Substitutions in an antibody Fv designed against CheD

The target was the probable chemoreceptor glutamine deamidase CheD from Natrialbaceae.

Target sequence: MAEPTPIQVGISEYDFSTDGRPLVTNGVGSCVVVVLVDDKASVSGMLHFMLPESRQTGNRDHDAKFADTGIEEMIAAFEAHGGRLTRAWAKLAGGASMFDFDGFDVPIGEQNVEAARDILAAQDVPLRATDVGGNEGRQVTFEPSSGDLLVKTADGGVRRL

Starting Fv, with the heavy (H:) and light (L:) chains each numbered sequentially: VH: EVQLVESGGGLVQPGGSLRLSCATSGYINPYTPTHWVRQAPGKGLEWVASILQKDGSTNYNQRFKGRFTISLDKSKRTAYLQMNSLRAEDTAVYYCASNYGLILLYWGQGTLVTVSS VL: DIQMTQSPSSLSASVGDRVTITCRASQSLDFLEVDLLHWYQQKPGKAPKVLISYASYLQSGVPSRFSGSGSGTDFTLTISSLQPEDFATYYCQHVLSIPTTFGQGTKVEIK

Predicted structure:
Amino acid sequence: MAEPTPIQVGISEYDFSTDGRPLVTNGVGSCVVVVLVDDKASVSGMLHFMLPESRQTGNRDHDAKFADTGIEEMIAAFEAHGGRLTRAWAKLAGGASMFDFDGFDVPIGEQNVEAARDILAAQDVPLRATDVGGNEGRQVTFEPSSGDLLVKTADGGVRRL
Amino acid sequence: EVQLVESGGGLVQPGGSLRLSCATSGYINPYTPTHWVRQAPGKGLEWVASILQKDGSTNYNQRFKGRFTISLDKSKRTAYLQMNSLRAEDTAVYYCASNYGLILLYWGQGTLVTVSS
Amino acid sequence: DIQMTQSPSSLSASVGDRVTITCRASQSLDFLEVDLLHWYQQKPGKAPKVLISYASYLQSGVPSRFSGSGSGTDFTLTISSLQPEDFATYYCQHVLSIPTTFGQGTKVEIK
Repeated sequence: MAEPTPIQVGISEYDFSTDGRPLVTNGVGSCVVVVLVDDKASVSGMLHFMLPESRQTGNRDHDAKFADTGIEEMIAAFEAHGGRLTRAWAKLAGGASMFDFDGFDVPIGEQNVEAARDILAAQDVPLRATDVGGNEGRQVTFEPSSGDLLVKTADGGVRRL
Repeated sequence: EVQLVESGGGLVQPGGSLRLSCATSGYINPYTPTHWVRQAPGKGLEWVASILQKDGSTNYNQRFKGRFTISLDKSKRTAYLQMNSLRAEDTAVYYCASNYGLILLYWGQGTLVTVSS
Repeated sequence: DIQMTQSPSSLSASVGDRVTITCRASQSLDFLEVDLLHWYQQKPGKAPKVLISYASYLQSGVPSRFSGSGSGTDFTLTISSLQPEDFATYYCQHVLSIPTTFGQGTKVEIK
């Protein structure tokens, strides 16, 4: 079996795996990673967003930067890939308290986590696991084959969710 | 929806003190700061201070260092701005505001502070 | 502190005119491809109201004649066809760091 090349998901992006390839994202500081999965359809999505809310209406063409528009857009794309939201579950990682910008003293990491929780709850998507908060950056990998989220920190620690 | 109502403004002599109140109703995310922003007559907006609902942590515009103190009474859902050693240049409308993310979405109607001898 | 400079300080215009207001920051407001700048409208005796967030995102309930553009240090608010209710003062704000600061304002008046 050829080793699958991971799908890279950048900051303010989302992408999907429909063939068992892992999804990986780096540079997760105060940003949050949302994984959305339909096991039956074999559809796994990963979103890496930066800010909790844009408060915009009607504009969808670049909105993965924000929880409100990014999760909405990822859900629409999830359904376009054959995923059904009524079967979906999610995992989160990120939301660290970092000095990656001063943001006029708003705790963006915590706000991002709460925004993701609120939006997923409003969509009735169960949240199965989280690795959020703290003060360290994360690399996050989702393995569709196991359903596991691997979280690696700068100190070399690895957690499997 | 979130509503903010300021009170406590009025006329005060230079060197005097006032305490402004900002009463909040509606849903408040615990990570949502409450801010004070002021506007001198005919002038622009100036950020004064903020306090985080969750833990009461504060930040100040350094221009007001030592004269203004922001505080919070969670049980009354009320933030306060204690202003001491007031000067004529502190004459302004004082707004309280609330944000989610980095956007100041909700504002009170403002309360006028006049510092005049 | 980051300085925010608006131009012009005031302007007079007629209903139906295209109006352009500029805002320049003393340093880049870009953070990971997001411009940390907002535009507010303030009518006399009223609190400010956000029109555009993050340089270009039109807020809910704001008419489509308002738009924002620019990046880095230079930003523009445009009103494509001025209406009677648009006569107000407009402010830009950066939210990159403490303290957040506002431009000095641009007053738009009826001609």

All structures and binding effects described here were computed, and none was measured.

Design 1. H:N59->Y + L:Y54->W ranked worse than the starting Fv, which remained the parent. In CDR-H2, H:N59 had hydrogen-bonded to target D105 (target residues carry no prefix), whereas tyrosine lay against V106 and P107. In CDR-L2, tryptophan kept the contact with F66, gave up L51, and reached S54 and the E53 backbone. The Fv shifted on the target, and H:Y31 lost its contacts with P107, E110 and Q111. The larger rings may have been hard to accommodate in the original orientation.

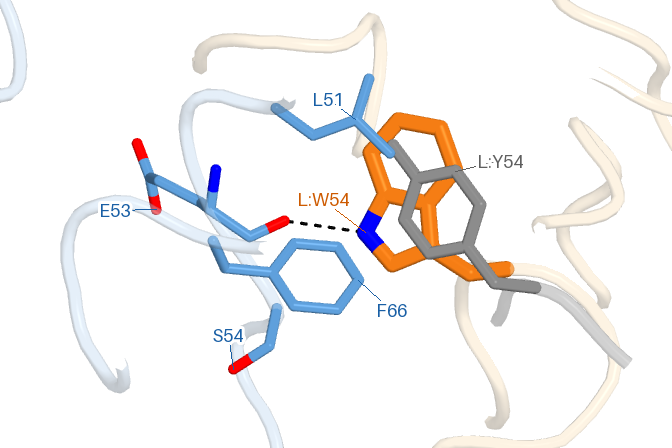
L:Y54->W near L51, E53, S54 and F66, with the old side chain in gray, the new one in orange and target residues in blue. Throughout, dashed lines are the polar contacts of just the one model drawn; the text counts only contacts that most of the models share.

Design 2. With H:P33->S + L:I98->Y, predicted affinity fell, and the parent was kept. H:P33 in CDR-H1 had rested against V106, but the small, polar serine made no lasting contact. Tyrosine in CDR-L3 touched F104 and D105, as isoleucine had. Loss of nonpolar cover on V106 was a plausible cause, although the substitutions were not tested separately.

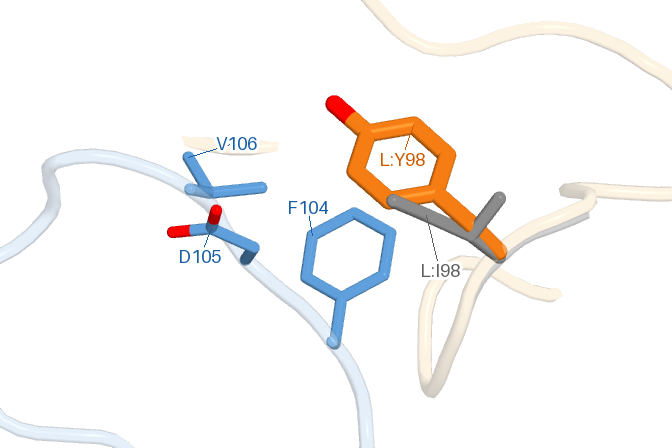
L:I98->Y beside target F104, D105 and V106.

Design 3. H:P33->L + L:F31->Y ranked better and became the parent. Leucine preserved the nonpolar contact with V106, and tyrosine in CDR-L1 lay against M50 and F101, like the phenylalanine before it. Since the partners were unchanged, the contacts did not explain the gain.

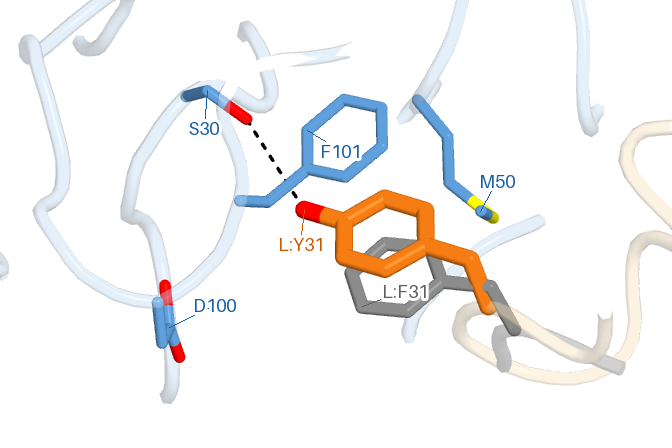
L:F31->Y with target S30, M50, D100 and F101.

Design 4. H:Y31->L + H:L33->P left predicted affinity about the same, so design 3 remained the parent. Leucine at H:31 reproduced the tyrosine's packing against P107, E110, Q111 and E114, along with its backbone hydrogen bond to Q111. Proline again covered V106. Elsewhere, H:N29 gained a hydrogen bond to E114 and H:K54 a salt bridge to E110. Neither the ring at H:31 nor leucine at H:33 appeared essential, though opposing effects could have cancelled.

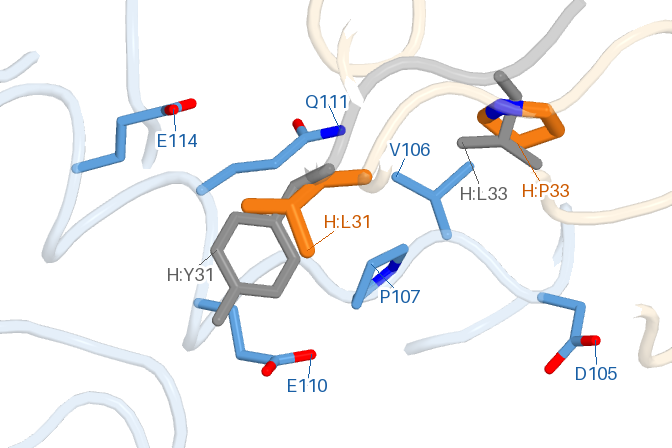
H:Y31->L + H:L33->P with target D105, V106, P107, E110, Q111 and E114.

Design 5. Predicted affinity rose with H:N29->R + H:P30->D, and both were carried forward. Neither original CDR-H1 residue had made steady contact with the target. Arginine formed salt bridges with E53 and D118 and lay along E114 and A115, its long, positive side chain complementing an acidic patch. The backbones of H:D30 and H:Y31 gained hydrogen bonds to E114, although the aspartate also brought a negative charge close to that glutamate. The new bonds presumably outweighed this repulsion and the loss of packing between H:I103 and R55.

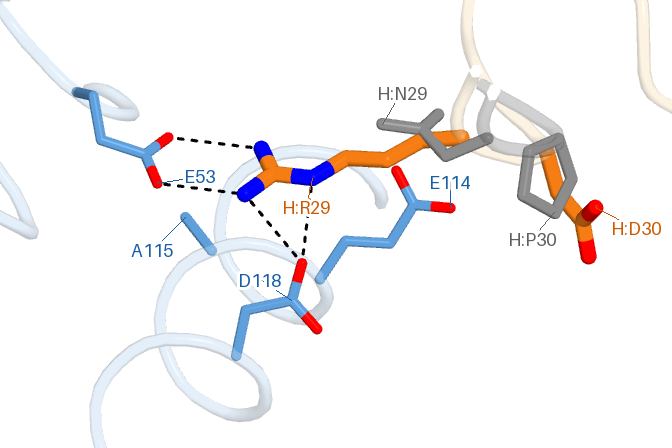
H:N29->R + H:P30->D near target E53, E114, A115 and D118.

Design 6. H:R29->G + L:S97->Y ranked worse than design 5 and was discarded. Glycine only grazed E114, the salt bridges to E53 and D118 disappeared, and H:Y31 lost its backbone bond to E114. In CDR-L3, tyrosine packed against D102, which serine had scarcely reached. Any benefit there was probably smaller than the cost of removing the arginine.

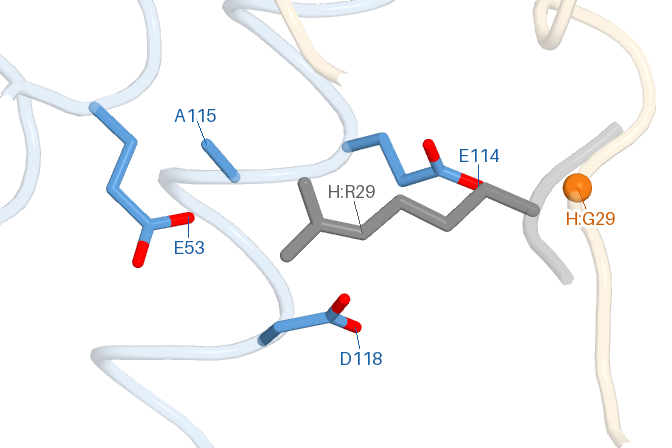
H:R29->G with target E53, E114, A115 and D118.

Design 7. L:L32->M + L:I98->T raised predicted affinity, giving a new parent. The flexible methionine in CDR-L1 kept leucine's contact with M50 and extended to I11. At L:98, isoleucine had only packed against F104 and D105. Threonine retained F104 while hydrogen-bonding to D102, through both side chain and backbone, and to the backbone of D105. Nearby, L:L96 gained a main-chain bond with G103. A small side chain bearing both a methyl and a hydroxyl seemed well matched to this partly aromatic, partly acidic loop, but its share of the gain could not be separated from methionine's.

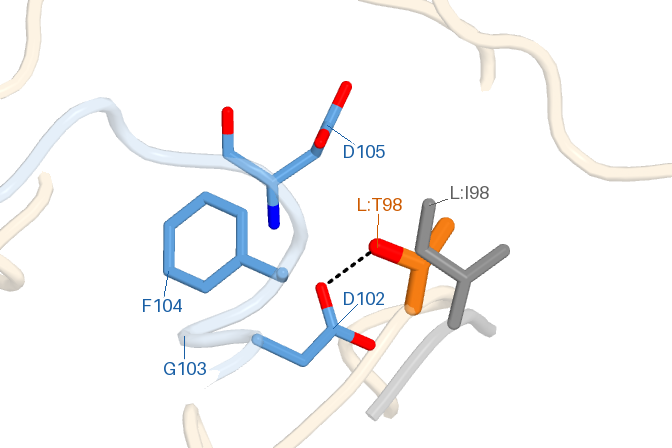
L:I98->T against target D102, G103, F104 and D105.

Design 8. H:L102->F + L:Y54->R ranked far worse, and design 7 stayed the parent. H:L102 in CDR-H3 had nestled among F101, G103, V106 and I108. Phenylalanine kept V106 and I108 and touched L51, but lost F101 and G103. Arginine at L:54 still contacted S54 and F66 and added hydrogen bonds to the E53 and S54 backbone. In CDR-H1, H:Y27 lost the hydrogen bond and packing it had with D118 in the parent. A rigid ring may have fitted the hydrophobic cluster poorly, or arginine may have been a poor replacement for an aromatic partner of F66.

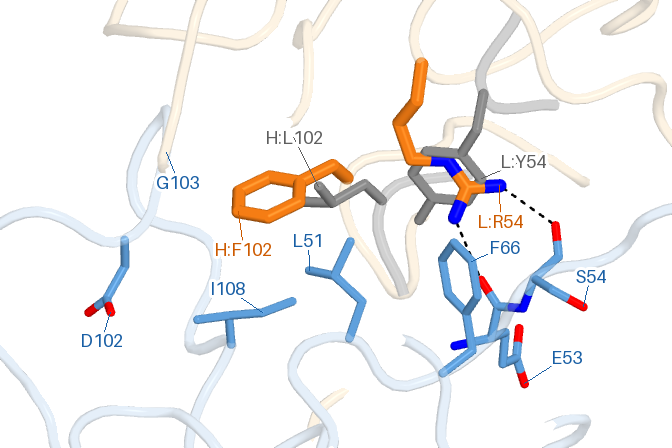
H:L102->F + L:Y54->R among target L51, E53, S54, F66, D102, G103 and I108.

Design 9. Predicted affinity fell with H:Y31->L + H:G101->P, and neither was retained. Leucine kept most of the tyrosine's contacts, apart from the backbone bond to E114. H:G101 in CDR-H3 had hydrogen-bonded to Q111 through its backbone, whereas proline, which lacks an amide hydrogen and restricts the main chain, only touched P52. H:R29 also exchanged E53 for E114 as a salt-bridge partner. Because leucine at H:31 had seemed tolerated in design 4, proline was the likelier cause.

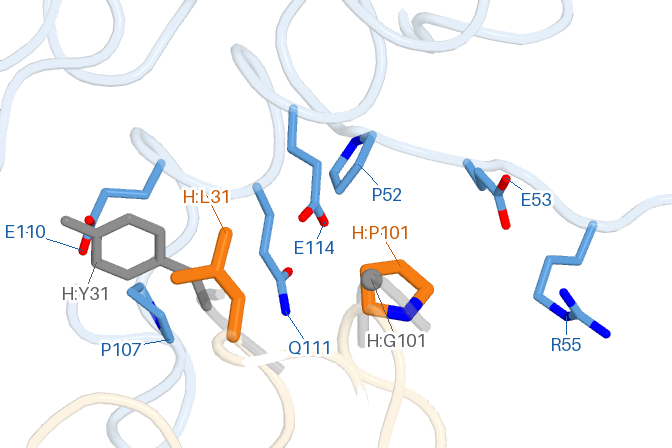
H:Y31->L + H:G101->P with target P52, E53, R55, P107, E110, Q111 and E114.

Design 10. H:R29->G + L:E33->F produced a large fall in predicted affinity and was not kept. Glycine again removed the salt bridges to E53 and D118, and H:Y27 lost D118 as well. At L:33 in CDR-L1, both glutamate and phenylalanine merely brushed K65, so the ring offered little in return. The result supported a role for H:R29, although removing a negative charge near K65 might also have contributed.

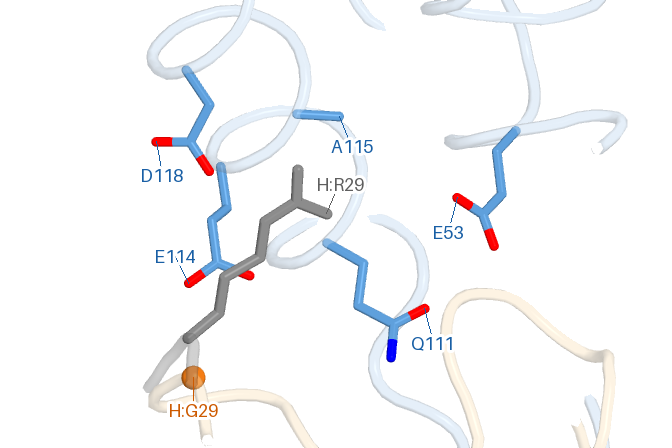
H:R29->G near target E53, Q111, E114, A115 and D118.

Design 11. L:Y57->F + L:L58->M ranked about level with the parent, which was unchanged. Without the hydroxyl, L:57 in CDR-L2 lost its hydrogen bond to D63, but the ring stayed against S54, Q56 and F66 and traded R60 for D61 and H62. L:58 bonded to T57 through its backbone, which methionine did equally well. H:G101 lost its bond to Q111, while L:M32 gained one to K65. The hydroxyl at L:57 thus appeared dispensable, as did the glycine's bond, suggesting that the fall in design 9 involved more than that bond.

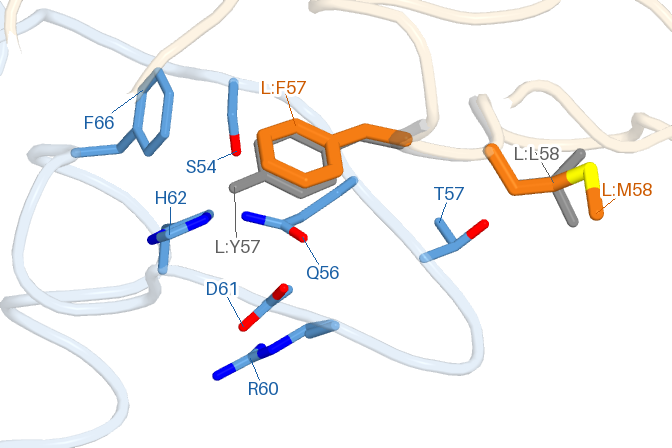
L:Y57->F + L:L58->M with target S54, Q56, T57, R60, D61, H62 and F66.

Design 12. L:L58->D + L:S97->A made no clear difference to predicted affinity, and design 7 was retained. Aspartate preserved the main-chain pairing with T57, though another bond to that residue was lost. Serine at L:97 had packed against D102, while alanine only skimmed D102 and F104. H:N59 also lost its hydrogen bond to D105. Both substituted positions seemed permissive, as would be expected at L:58 if its backbone did most of the work.

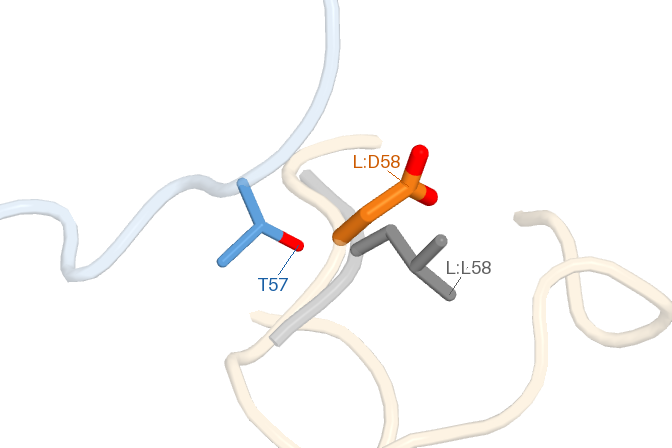
L:L58->D beside target T57.

Design 13. H:R29->N + L:M32->L, which restored the starting residue at each position, ranked worse and was set aside. The shorter, neutral asparagine made no steady contact in place of arginine's salt bridges, and the bonds from H:Y27 to D118 and from H:D30 to E114 also disappeared. Leucine at L:32 touched both I11 and M50 in this model, as methionine had. The contacts therefore pointed mainly to the missing arginine.

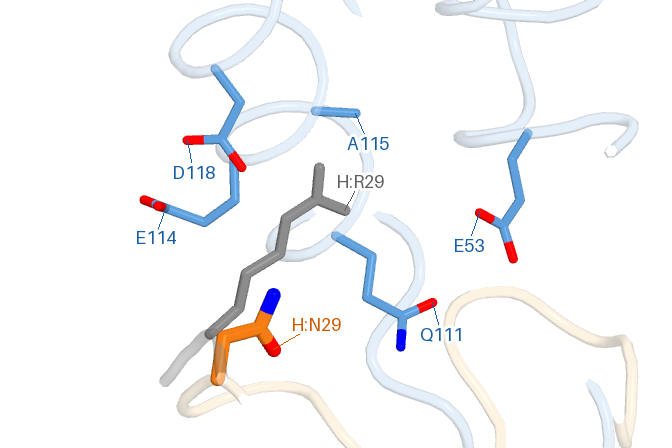
H:R29->N facing target E53, Q111, E114, A115 and D118.

Design 14. H:Y31->D + L:T98->A lowered predicted affinity, leaving the parent in place. Aspartate kept the backbone bond to Q111, but lost P107 and E114 and placed a negative charge beside E110. H:R29 also lost its salt bridge to E53. Alanine at L:98 retained F104 and the backbone bond to D102, but lacked threonine's other bonds to D102 and D105. Charge repulsion and the missing hydroxyl could each have been responsible.

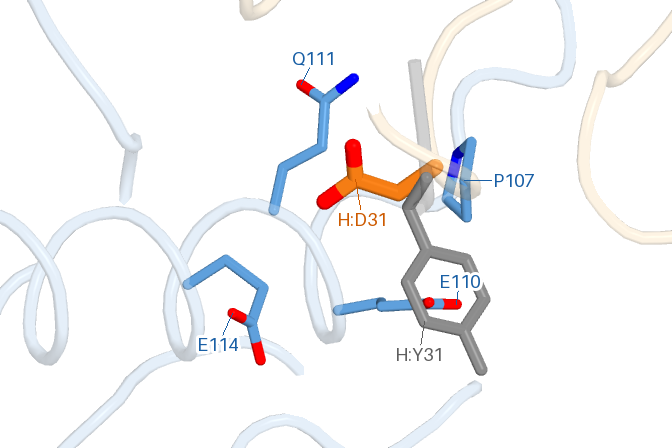
H:Y31->D with target P107, E110, Q111 and E114.

Design 15. L:Y31->F + L:M32->L ranked worse than the parent and was not adopted. Phenylalanine contacted M50 and F101 just as tyrosine had, while leucine kept M50 but no longer reached I11. On the heavy chain, H:Y27 lost D118 and H:R29 lost A115, while H:Y100 gained contacts with P52 and Q111. The outcome agreed with designs 3 and 7 in favoring the tyrosine and methionine pair, without showing which mattered more.

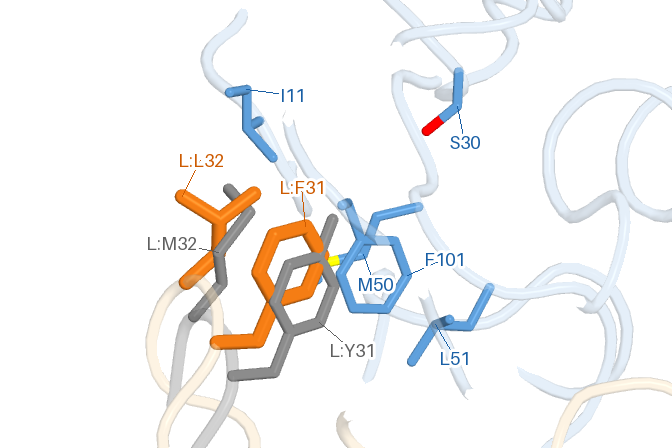
L:Y31->F + L:M32->L near target I11, S30, M50, L51 and F101.

Design 7 was the best overall, ranking far better than the starting Fv with a confidently predicted interface. It carried H:N29->R + H:P30->D + H:P33->L + L:F31->Y + L:L32->M + L:I98->T.

Final sequence: VH: EVQLVESGGGLVQPGGSLRLSCATSGYIRDYTLTHWVRQAPGKGLEWVASILQKDGSTNYNQRFKGRFTISLDKSKRTAYLQMNSLRAEDTAVYYCASNYGLILLYWGQGTLVTVSS VL: DIQMTQSPSSLSASVGDRVTITCRASQSLDYMEVDLLHWYQQKPGKAPKVLISYASYLQSGVPSRFSGSGSGTDFTLTISSLQPEDFATYYCQHVLSTPTTFGQGTKVEIK

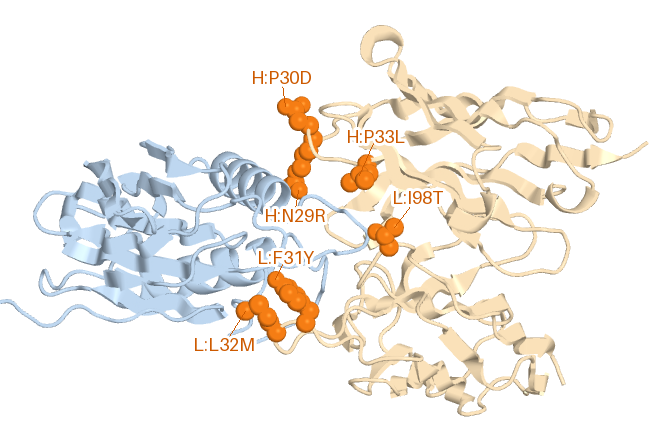
The whole final complex, with the target in pale blue, the Fv in pale orange and side chains that differ from the start as orange spheres.

Taken together, the predictions favored a binder that matched the acidic surfaces of CheD while covering its hydrophobic ones. The most consistent preference was for a long, positive side chain at H:29, where arginine bridged E53 and D118; every design that replaced it ranked worse. Beside it, the backbone of H:30 and H:31 bonded to E114 and Q111, and H:31 appeared to need a bulky, uncharged side chain over P107 and E110. The target loop from F101 to I108 was best served by leucine at H:102, a nonpolar residue at H:33 against V106, and threonine at L:98 bonding to D102 and D105, with H:H35, L:V95 and L:T100 helping to surround F104. Tyrosine at L:31 and methionine at L:32 were favored over the patch formed by I11, M50 and F101, and L:Y54 and an aromatic ring at L:57 covered F66. L:58 and L:97 appeared more tolerant.

The predictions argued against short, neutral residues at H:29, an acidic residue at H:31 near E110, serine at H:33, alanine at L:98 and proline at H:101. They also disfavored larger rings at H:59 and H:102, and tryptophan or arginine at L:54. Because substitutions were always made in pairs, each of these single-position preferences remained an inference.